# Tuning an antibody Fv against a Mycolicibacterium protein

The target is a putative secreted protein from Mycolicibacterium.

Target sequence: MHTYGIYGQKDYNAWIGKLVCKRLYNNVDHDAFASAKFIGDNLDRHNTTQQNWQFLGAALNYYCPEKRVILDQAAAAQH

Starting Fv, numbered sequentially along each chain: VH: EVQLVQSGAEVKKPGASVKVSCKASGYTSTRNVIHWVRQAPGQGLEWMGRIKGSDGDTNYAQKFQGRVTMTRDTSISTAYMELSRLRSDDTAVYYCARLEWYYWGQGTLVTVSS VL: QSVLTQPPSVSEAPRQRVTISCSGSSSKFGDYGIHWYQQLPGKAPKLLIYYNNDRAAGVSDRFSGSKSGTSASLAISGLQSEDEADYYCAAELGPDIGAVFGGGTKLTVL

Predicted starting complex, target first:
């Protein structure tokens, strides 16, 4: 999961993506905002908010597509 | 590659304090959670506490409350664990760990002897 | 002794399968995930299994984890001499709260 050109080392980014999904399944993160914060805390500090949300979308699609609903819920809550 | 590099071994007398550092290298953000775990000779792993890199918030195991202080310096990607009023049973290897325990430092031996 | 109970040692012959148990006393055991670690002599612990049953990057599929009720298990199949190590379970205590470790299990491959 390094296909979007905004990430650090491949193995590190893959680990972060897998953790996004496991944290959701284990009730550690409860919504897309919590997941995006986790991503922002662990990826390159120079990533933009948009880049971190793009990473979230990719991680959900690749590792836990059934959790994509959190993106719809976040959009409804904000915009 | 992400690596956690800890400060070198220490020898201390009872009653003293020790401060162990843990420096991250590679593409690791300074904002994630850093855990500290120790292991006495021949014994198991014991969680001591964690600090959130993002805001410095700490949570300590009750056994160490009042003796341990965890800090970080985000400008140099380094976390610190300080243990005060040392006793002989604080002799252990002290580890830092990050990212759901995937990354571990090499360990720092602290020996407390008279 | 730790809050999580593991057998102090297990042994099994090469190429066989062994399981290592980890149990807690609380109905909330493992609500936030159970992790498993291998520690070779003189080395830092290495994450094997995270969140009950997923293998960490680079970990052989000979290692598997499971959880049921107040118990969790690490299984190692096709035992090899390099599997001789100490094995620890740990339970997450909550979102970014901390963890508690089991007492460890020494595996001997006879």
């Amino acid at each position: 999961m390094h296909t979007y050109g905004i990430y650090g080392q491949k193995d590190y980014n893959a680990w972060i993506g897998k953790l996004v999904c496991k944290r959701l399944y284990n009730n550690v993160d409860h919504d897309a905002f919590a997941s995006a914060k986790f991503i922002g805390d662990n990826l390159d500090r120079h990533n933009t908010t948009q880049q971190n949300w793009q990473f979230l979308g990719a991680a959900l699609n690749y590792y836990c597509p059934e959790k994509r609903v959190i993106l719809d819920q976040a959009a409804a809550a904000q915009h | 590659e992400v690596q956690l590099v800890q400060s070198g071994a220490e020898v201390k007398k009872p009653g003293a304090s020790v401060k162990v550092s843990c420096k991250a290298s590679g593409y690791t953000s300074t904002r994630n959670v850093i855990h500290w775990v120790r292991q006495a000779p021949g014994q198991g792993l014991e969680w001591m506490g964690r600090i959130k890199g993002s805001d410095g918030d700490t949570n300590y195991a009750q056994k160490f409350q009042g003796r341990v202080t965890m800090t970080r310096d985000t400008s140099i990607s380094t976390a610190y664990m300080e243990l005060s009023r040392l006793r002989s049973d604080d002799t252990a290897v002290y580890y830092c760990a990050r990212l759901e325990w995937y990354y571990w430092g090499q360990g720092t031996l602290v020996t407390v002897s008279s | 002794q730790s809050v999580l109970t593991q057998p102090p040692s297990v042994s099994e012959a090469p190429r066989q399968r062994v399981t290592i148990s980890c149990s807690g006393s609380s109905s909330k055991f493992g609500d936030y995930g159970i992790h498993w670690y291998q520690q070779l002599p003189g080395k830092a612990p290495k994450l094997l299994i995270y969140y009950n049953n997923d293998r960490a990057a680079g970990v052989s599929d000979r290692f598997s984890g499971s959880k049921s009720g107040t118990s969790a298990s690490l299984a190692i199949s096709g035992l090899q001499s390099e599997d001789e190590a100490d094995y620890y379970c740990a339970a997450e205590l909550g979102p970014d709260i901390g963890a508690v470790f089991g007492g460890g299990t020494k595996l001997t491959v006879l």

All structures and outcomes here come from computed models of the complex, not from measurements.

## 1. Light Tyr51→Lys

What happens when light Tyr51→Lys puts a positive charge in CDR-L2?

Result: The variant ranks worse than the starting design, which remains the baseline. The tyrosine lies against target Lys22, Asn26 and Val28, and its backbone hydrogen-bonds to that lysine. The variant cannot be placed reliably, so lost ring packing and repulsion from target Lys22 are only plausible explanations.

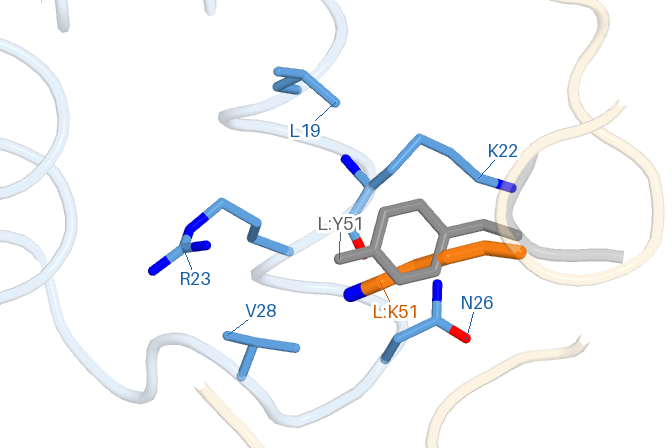
Light Tyr51→Lys laid onto the baseline pose, with the old side chain gray, the new one orange and target residues, including Lys22, Asn26 and Val28, blue. Each close-up shows one of several predicted models, with close polar atoms joined by dashes; only those that persist from model to model count as bonds in the text.

## 2. Heavy Glu100→Arg and light Tyr50→Glu

How does the Fv fare with heavy Glu100→Arg in CDR-H3 and light Tyr50→Glu in the framework?

Result: It scores far below the baseline. Heavy Glu100 normally forms a salt bridge with target Arg23, while light Tyr50 covers target Trp15, Leu19 and Lys22. No dependable pose emerges. Two facing arginines could be costly, as could an acid on a hydrophobic patch, but the pair does not separate these effects.

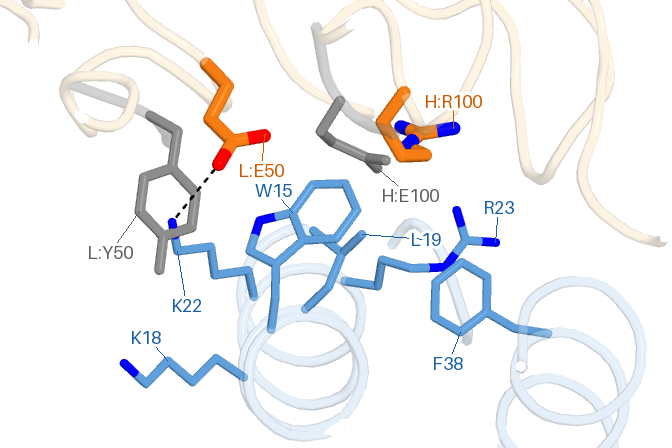
Heavy Glu100→Arg and light Tyr50→Glu, with target Trp15, Leu19, Lys22 and Arg23.

## 3. Light Tyr50→Arg

What does light Tyr50→Arg do on its own?

Result: The variant ranks about level with the baseline and is not adopted. Arginine keeps the contacts with target Trp15 and Leu19 but gives up Lys22, and some heavy-chain contacts rearrange. Its long stem and flat guanidinium group may substitute for much of the ring's surface.

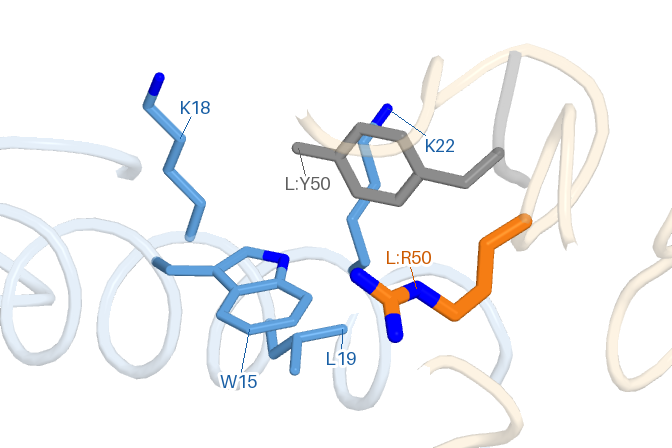
Light Tyr50→Arg, with target Trp15, Lys18, Leu19 and Lys22.

## 4. Heavy Tyr102→Phe and light Glu92→Gln

Heavy Tyr102→Phe removes a hydroxyl from CDR-H3, and light Glu92→Gln removes a charge from CDR-L3. What follows?

Result: The variant outperforms the baseline in silico, and both changes are carried forward. Phenylalanine keeps the tyrosine's contact with target Trp15 and also reaches Leu19, although a few other heavy-chain contacts drop out. Light residue 92 has no consistent partner in either form. A less polar ring may suit this hydrophobic patch, but neither change can be credited alone.

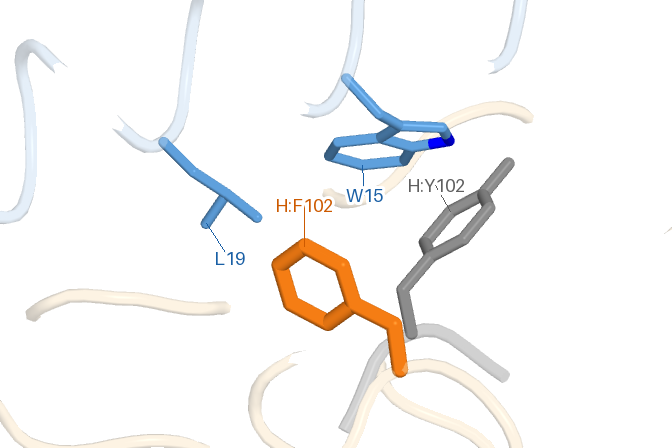
Heavy Tyr102→Phe, with target Trp15 and Leu19.

## 5. Light Asp54→Gln

What is the effect of trading an acid for a neutral amide in CDR-L2, with light Asp54→Gln?

Result: This variant is expected to be a much weaker binder than the baseline. The aspartate rests against target Lys22 and forms a salt bridge with it. Glutamine cannot supply that charge pairing, which probably explains the drop, though the variant's pose is too uncertain to show its contacts.

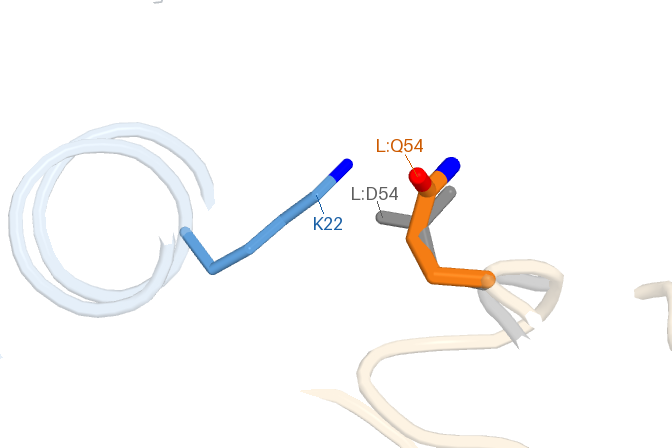
Light Asp54→Gln laid onto the baseline pose, with target Lys22.

## 6. Heavy Thr28→Ser

How does heavy Thr28→Ser, which trims a methyl group from CDR-H1, compare with the baseline?

Result: It ranks better and becomes the new baseline. Threonine only grazes target Arg45, and serine makes no lasting contact with the target. The contacts do not explain the gain.

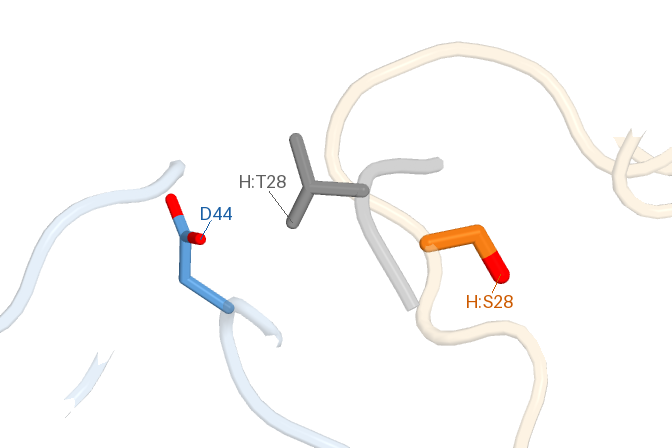
Heavy Thr28→Ser, with target Asp44.

## 7. Light Gly33→Leu and light Pro95→Val

What comes of pairing light Gly33→Leu in CDR-L1 with light Pro95→Val in CDR-L3?

Result: The pair underperforms the baseline in silico by a wide margin. Leucine sits against target Asn26, which glycine hardly reaches, and valine keeps proline's contact with target Val28. However, heavy Leu99 loses target Asn42, and light Tyr32 loses target Asn27. Glycine and proline both have unusual backbone preferences, so either replacement may disturb its loop.

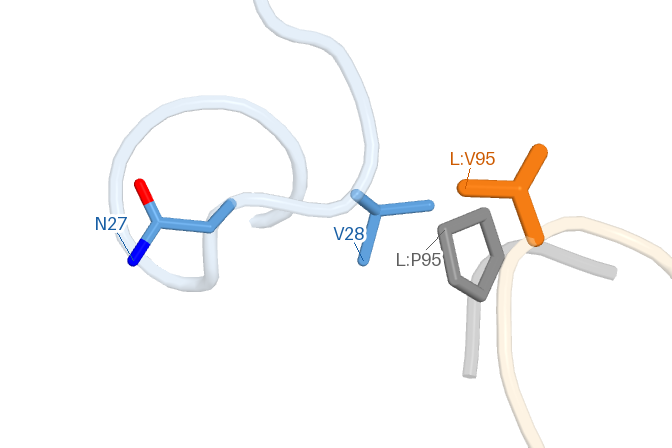
Light Pro95→Val, with target Asn27 and Val28.

## 8. Heavy Glu100→Asp and light Tyr32→Pro

Where does a variant rank with heavy Glu100→Asp in CDR-H3 and light Tyr32→Pro in CDR-L1?

Result: It ranks far worse than the baseline. Before the changes, the glutamate pairs with target Arg23 and the tyrosine leans on target Asn27. Afterwards, the model finds no trustworthy arrangement. The shorter acid may reach its partner poorly, proline may distort its loop, or both may contribute.

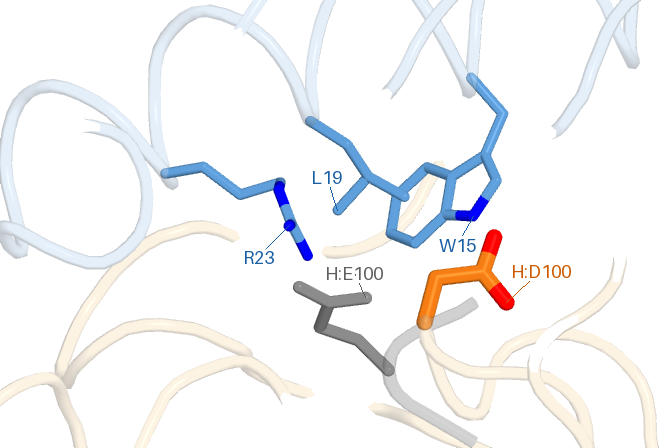
Heavy Glu100→Asp laid onto the baseline pose, with target Trp15, Leu19 and Arg23.

## 9. Heavy Arg31→Asp and light Tyr32→Phe

Heavy Arg31→Asp reverses a charge in CDR-H1, while light Tyr32→Phe removes a hydroxyl. How do they fare together?

Result: The variant scores far below the baseline. The arginine's salt bridge to target Asp41 disappears, and the new aspartate lies against target Arg45 in a shifted pose. Phenylalanine merely brushes target Asn26, Asn27 and Val28. Repulsion from target Asp41 is a reasonable suspect, but the light-chain change may share the blame.

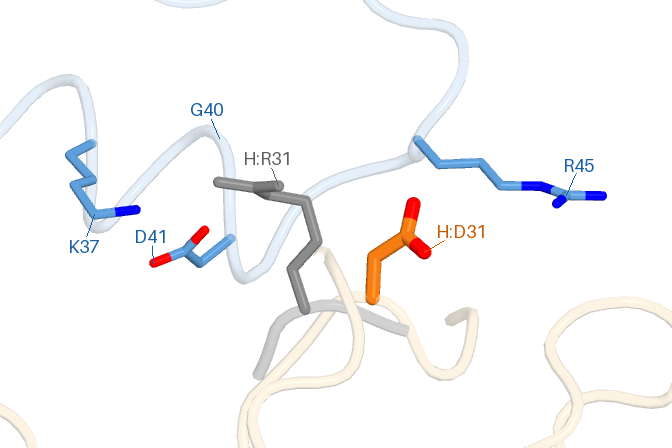
Heavy Arg31→Asp, with target Lys37, Asp41 and Arg45.

## 10. Light Tyr51→Phe

What happens when light Tyr51→Phe keeps the CDR-L2 ring but removes its hydroxyl?

Result: A much weaker binder than the baseline is expected. The ring still meets target Leu19 and Lys22 but leaves Asn26 and Val28. The pose shifts, and heavy Arg31 loses its salt bridge to target Asp41, while heavy Arg98 loses its hydrogen bonds to target Tyr12 and Asn42. Since lysine also ranks worse here, this partly polar site seems to favor a ring with a polar tip.

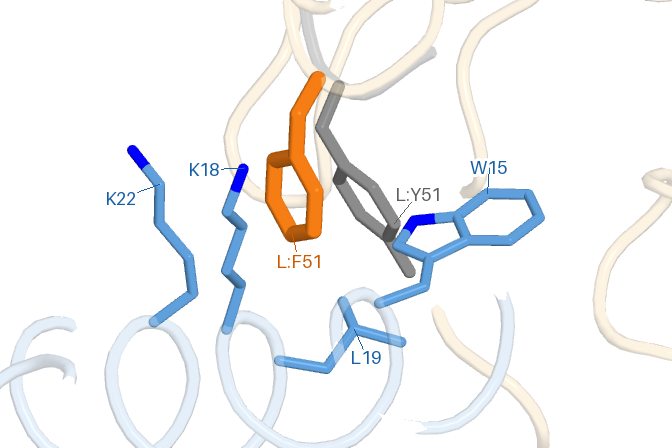
Light Tyr51→Phe, with the baseline laid onto the new pose beside target Trp15, Lys18, Leu19 and Lys22.

## 11. Heavy Ser29→Phe

How does the design respond to an aromatic side chain in CDR-H1, through heavy Ser29→Phe?

Result: It greatly underperforms the baseline in silico. Serine hydrogen-bonds to the backbone of target Asp41 and nestles against Asn42. Phenylalanine finds no stable partner, and the nearby salt bridge from heavy Arg31 is lost too. A close approach to the target backbone probably calls for a small, polar side chain.

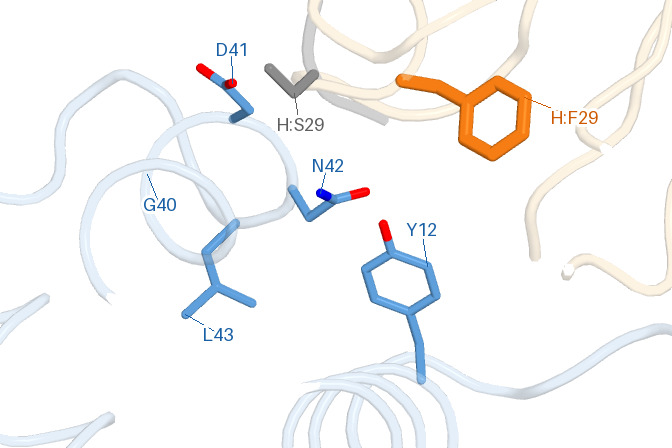
Heavy Ser29→Phe, with target Gly40, Asp41, Asn42 and Leu43.

## 12. Light Asp54→Lys

What does a base in place of an acid do in CDR-L2, with light Asp54→Lys?

Result: The variant ranks far worse than the baseline. The salt bridge to target Lys22 is gone, and the Fv adopts a different pose, with the new lysine near the like charge of target Lys18. Together with the glutamine variant, this suggests that the negative charge is what matters.

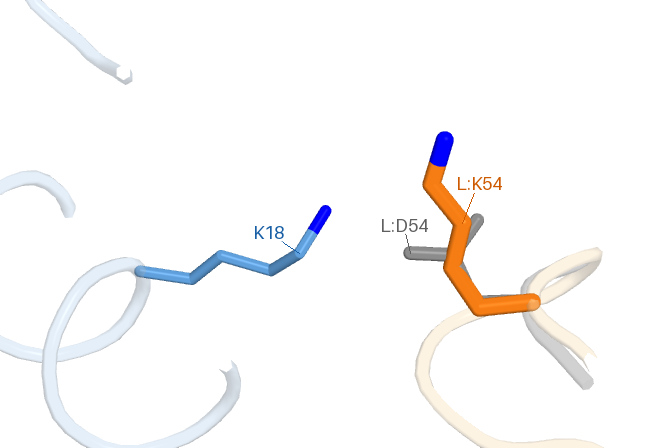
Light Asp54→Lys, with the baseline laid onto the new pose beside target Lys18.

## 13. Light Tyr32→Arg

How does light Tyr32→Arg score as a single change in CDR-L1?

Result: It scores below the baseline. Tyrosine rests on target Asn27, whereas arginine only skims Asn26 and Asn27. The pose shifts and some new contacts form, but heavy Val2, Tyr27 and Arg98 all lose touch with target Tyr12. The light-chain ring may help hold the whole Fv in its orientation.

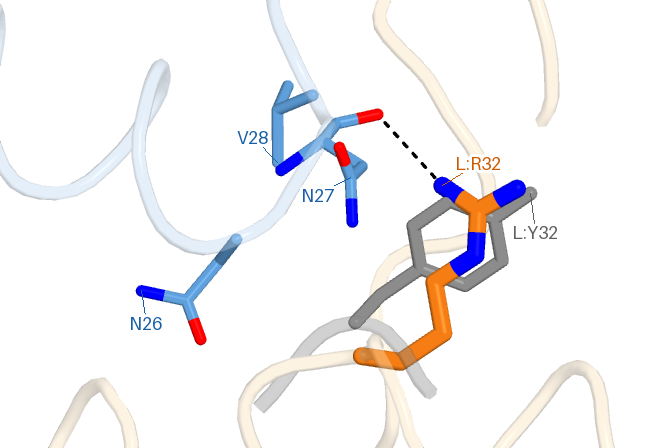
Light Tyr32→Arg, with target Asn26, Asn27 and Val28.

## 14. Heavy Tyr27→Lys

What follows when heavy Tyr27→Lys exchanges a CDR-H1 ring for a flexible, charged side chain?

Result: The variant is expected to be a stronger binder and becomes the baseline. Tyrosine contacts target Tyr12, while lysine lightly brushes target Asp44 and Arg45. Attraction to that aspartate may help, but such faint contacts do not establish the reason.

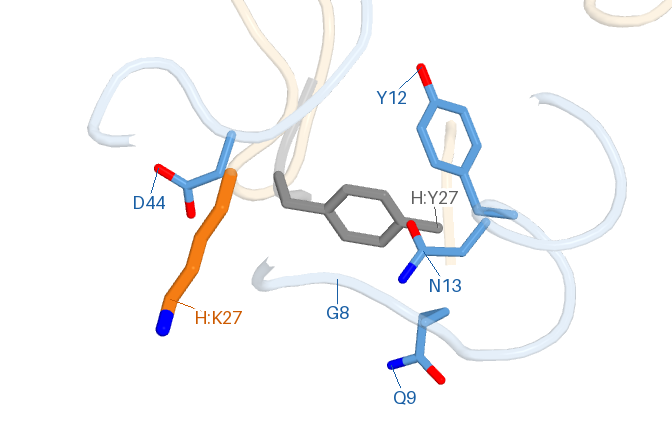
Heavy Tyr27→Lys, with target Gly8, Tyr12 and Asp44.

## 15. Light Tyr50→Ile

How does a branched aliphatic side chain fare in the framework, with light Tyr50→Ile?

Result: This variant scores far below the baseline. Isoleucine retains target Trp15 and Lys22 but misses Leu19. Elsewhere, heavy Arg98 loses its hydrogen bond to target Asn42, and light Tyr32 leaves target Asn27. Tyrosine and the tolerated arginine both extend to target Leu19, so reach and a flat shape may matter more than hydrophobicity alone.

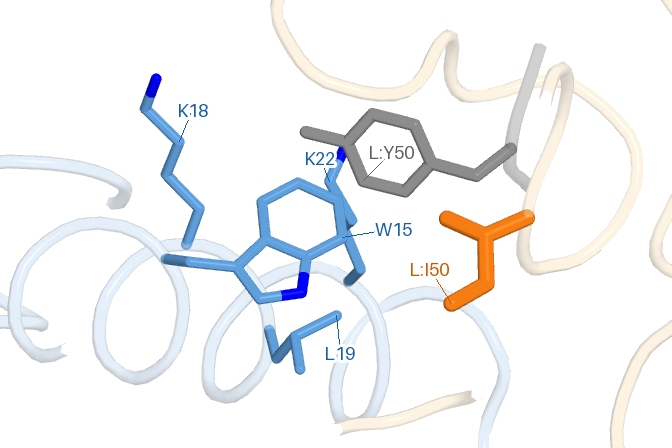
Light Tyr50→Ile, with target Trp15, Leu19 and Lys22.

## 16. Heavy Ser54→Arg and heavy Leu99→Phe

What is the outcome of enlarging two side chains, with heavy Ser54→Arg in CDR-H2 and heavy Leu99→Phe in CDR-H3?

Result: The combination ranks far worse than the baseline. Serine's hydrogen bond to target Lys37 gives way to an arginine contact with target Arg45. Leucine fits among target Tyr12, Trp15, Ile16, Leu19, Phe38 and Asn42, but phenylalanine keeps only Tyr12 and Trp15. In the shifted pose, target Asp41 gains a salt bridge with heavy Lys52 and loses its backbone hydrogen bond with heavy Asn32. The ring may be too bulky for the leucine's site, although neither change is tested alone.

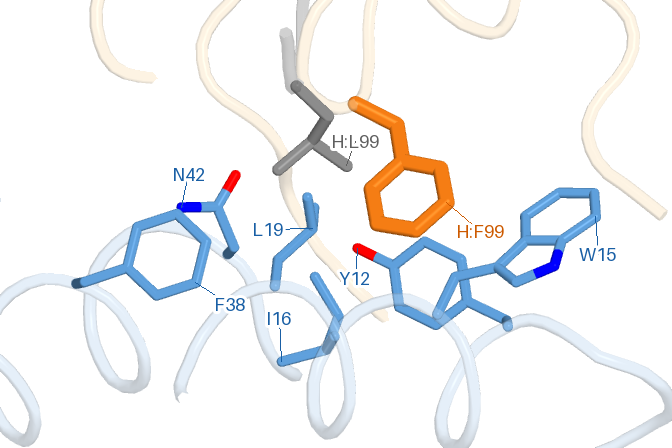
Heavy Leu99→Phe, with target Tyr12, Trp15, Ile16, Leu19, Phe38 and Asn42.

## The resulting design

The best design is variant 14, which carries heavy Tyr27→Lys, Thr28→Ser and Tyr102→Phe, plus light Glu92→Gln. It ranks far better than the starting design, and its interface is predicted with moderate confidence.

Final sequence: VH: EVQLVQSGAEVKKPGASVKVSCKASGKSSTRNVIHWVRQAPGQGLEWMGRIKGSDGDTNYAQKFQGRVTMTRDTSISTAYMELSRLRSDDTAVYYCARLEWFYWGQGTLVTVSS VL: QSVLTQPPSVSEAPRQRVTISCSGSSSKFGDYGIHWYQQLPGKAPKLLIYYNNDRAAGVSDRFSGSKSGTSASLAISGLQSEDEADYYCAAQLGPDIGAVFGGGTKLTVL

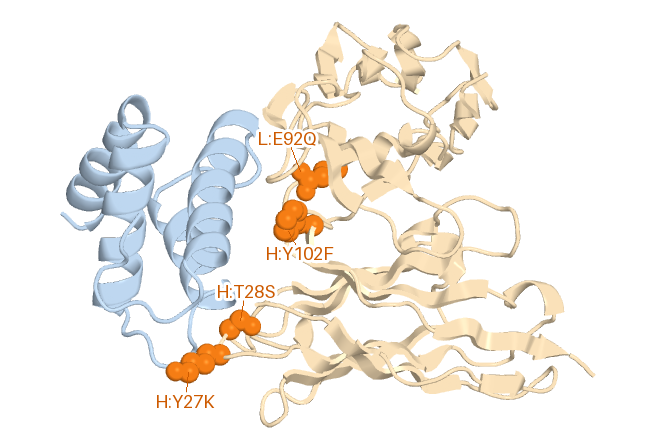
The whole final complex, with the target pale blue, the binder pale orange and the side chains that differ from the start as orange spheres.

## What this target wants from a binder

The predictions favor close-fitting cover for the hydrophobic helical surface around target Tyr12, Trp15 and Leu19. Heavy Leu99 sits at its center, flanked by heavy Phe102 and Tyr103 and light Leu47. Light position 50 appears to need a long side chain with a flat end, such as tyrosine or arginine. Tyrosine is the preferred residue among those tried at light 51 and 32, near target Asn26, Asn27 and Val28.

Around this patch, the models favor complementary charges. The clearest case is light Asp54 opposite target Lys22. Heavy Glu100 with target Arg23 and heavy Arg31 with target Asp41 fit the pattern, though both are altered only in paired changes. Small, polar heavy Ser29 hydrogen-bonds to the target backbone, and heavy Arg98 to target Tyr12 and Asn42.

The predictions argue against breaking these salt bridges, adding bulk at heavy 29 and possibly heavy 99, shortening light 50, or removing the hydroxyl of light Tyr51. The changes they favor are conservative or lie at the rim of the interface, as at heavy 27 and 28.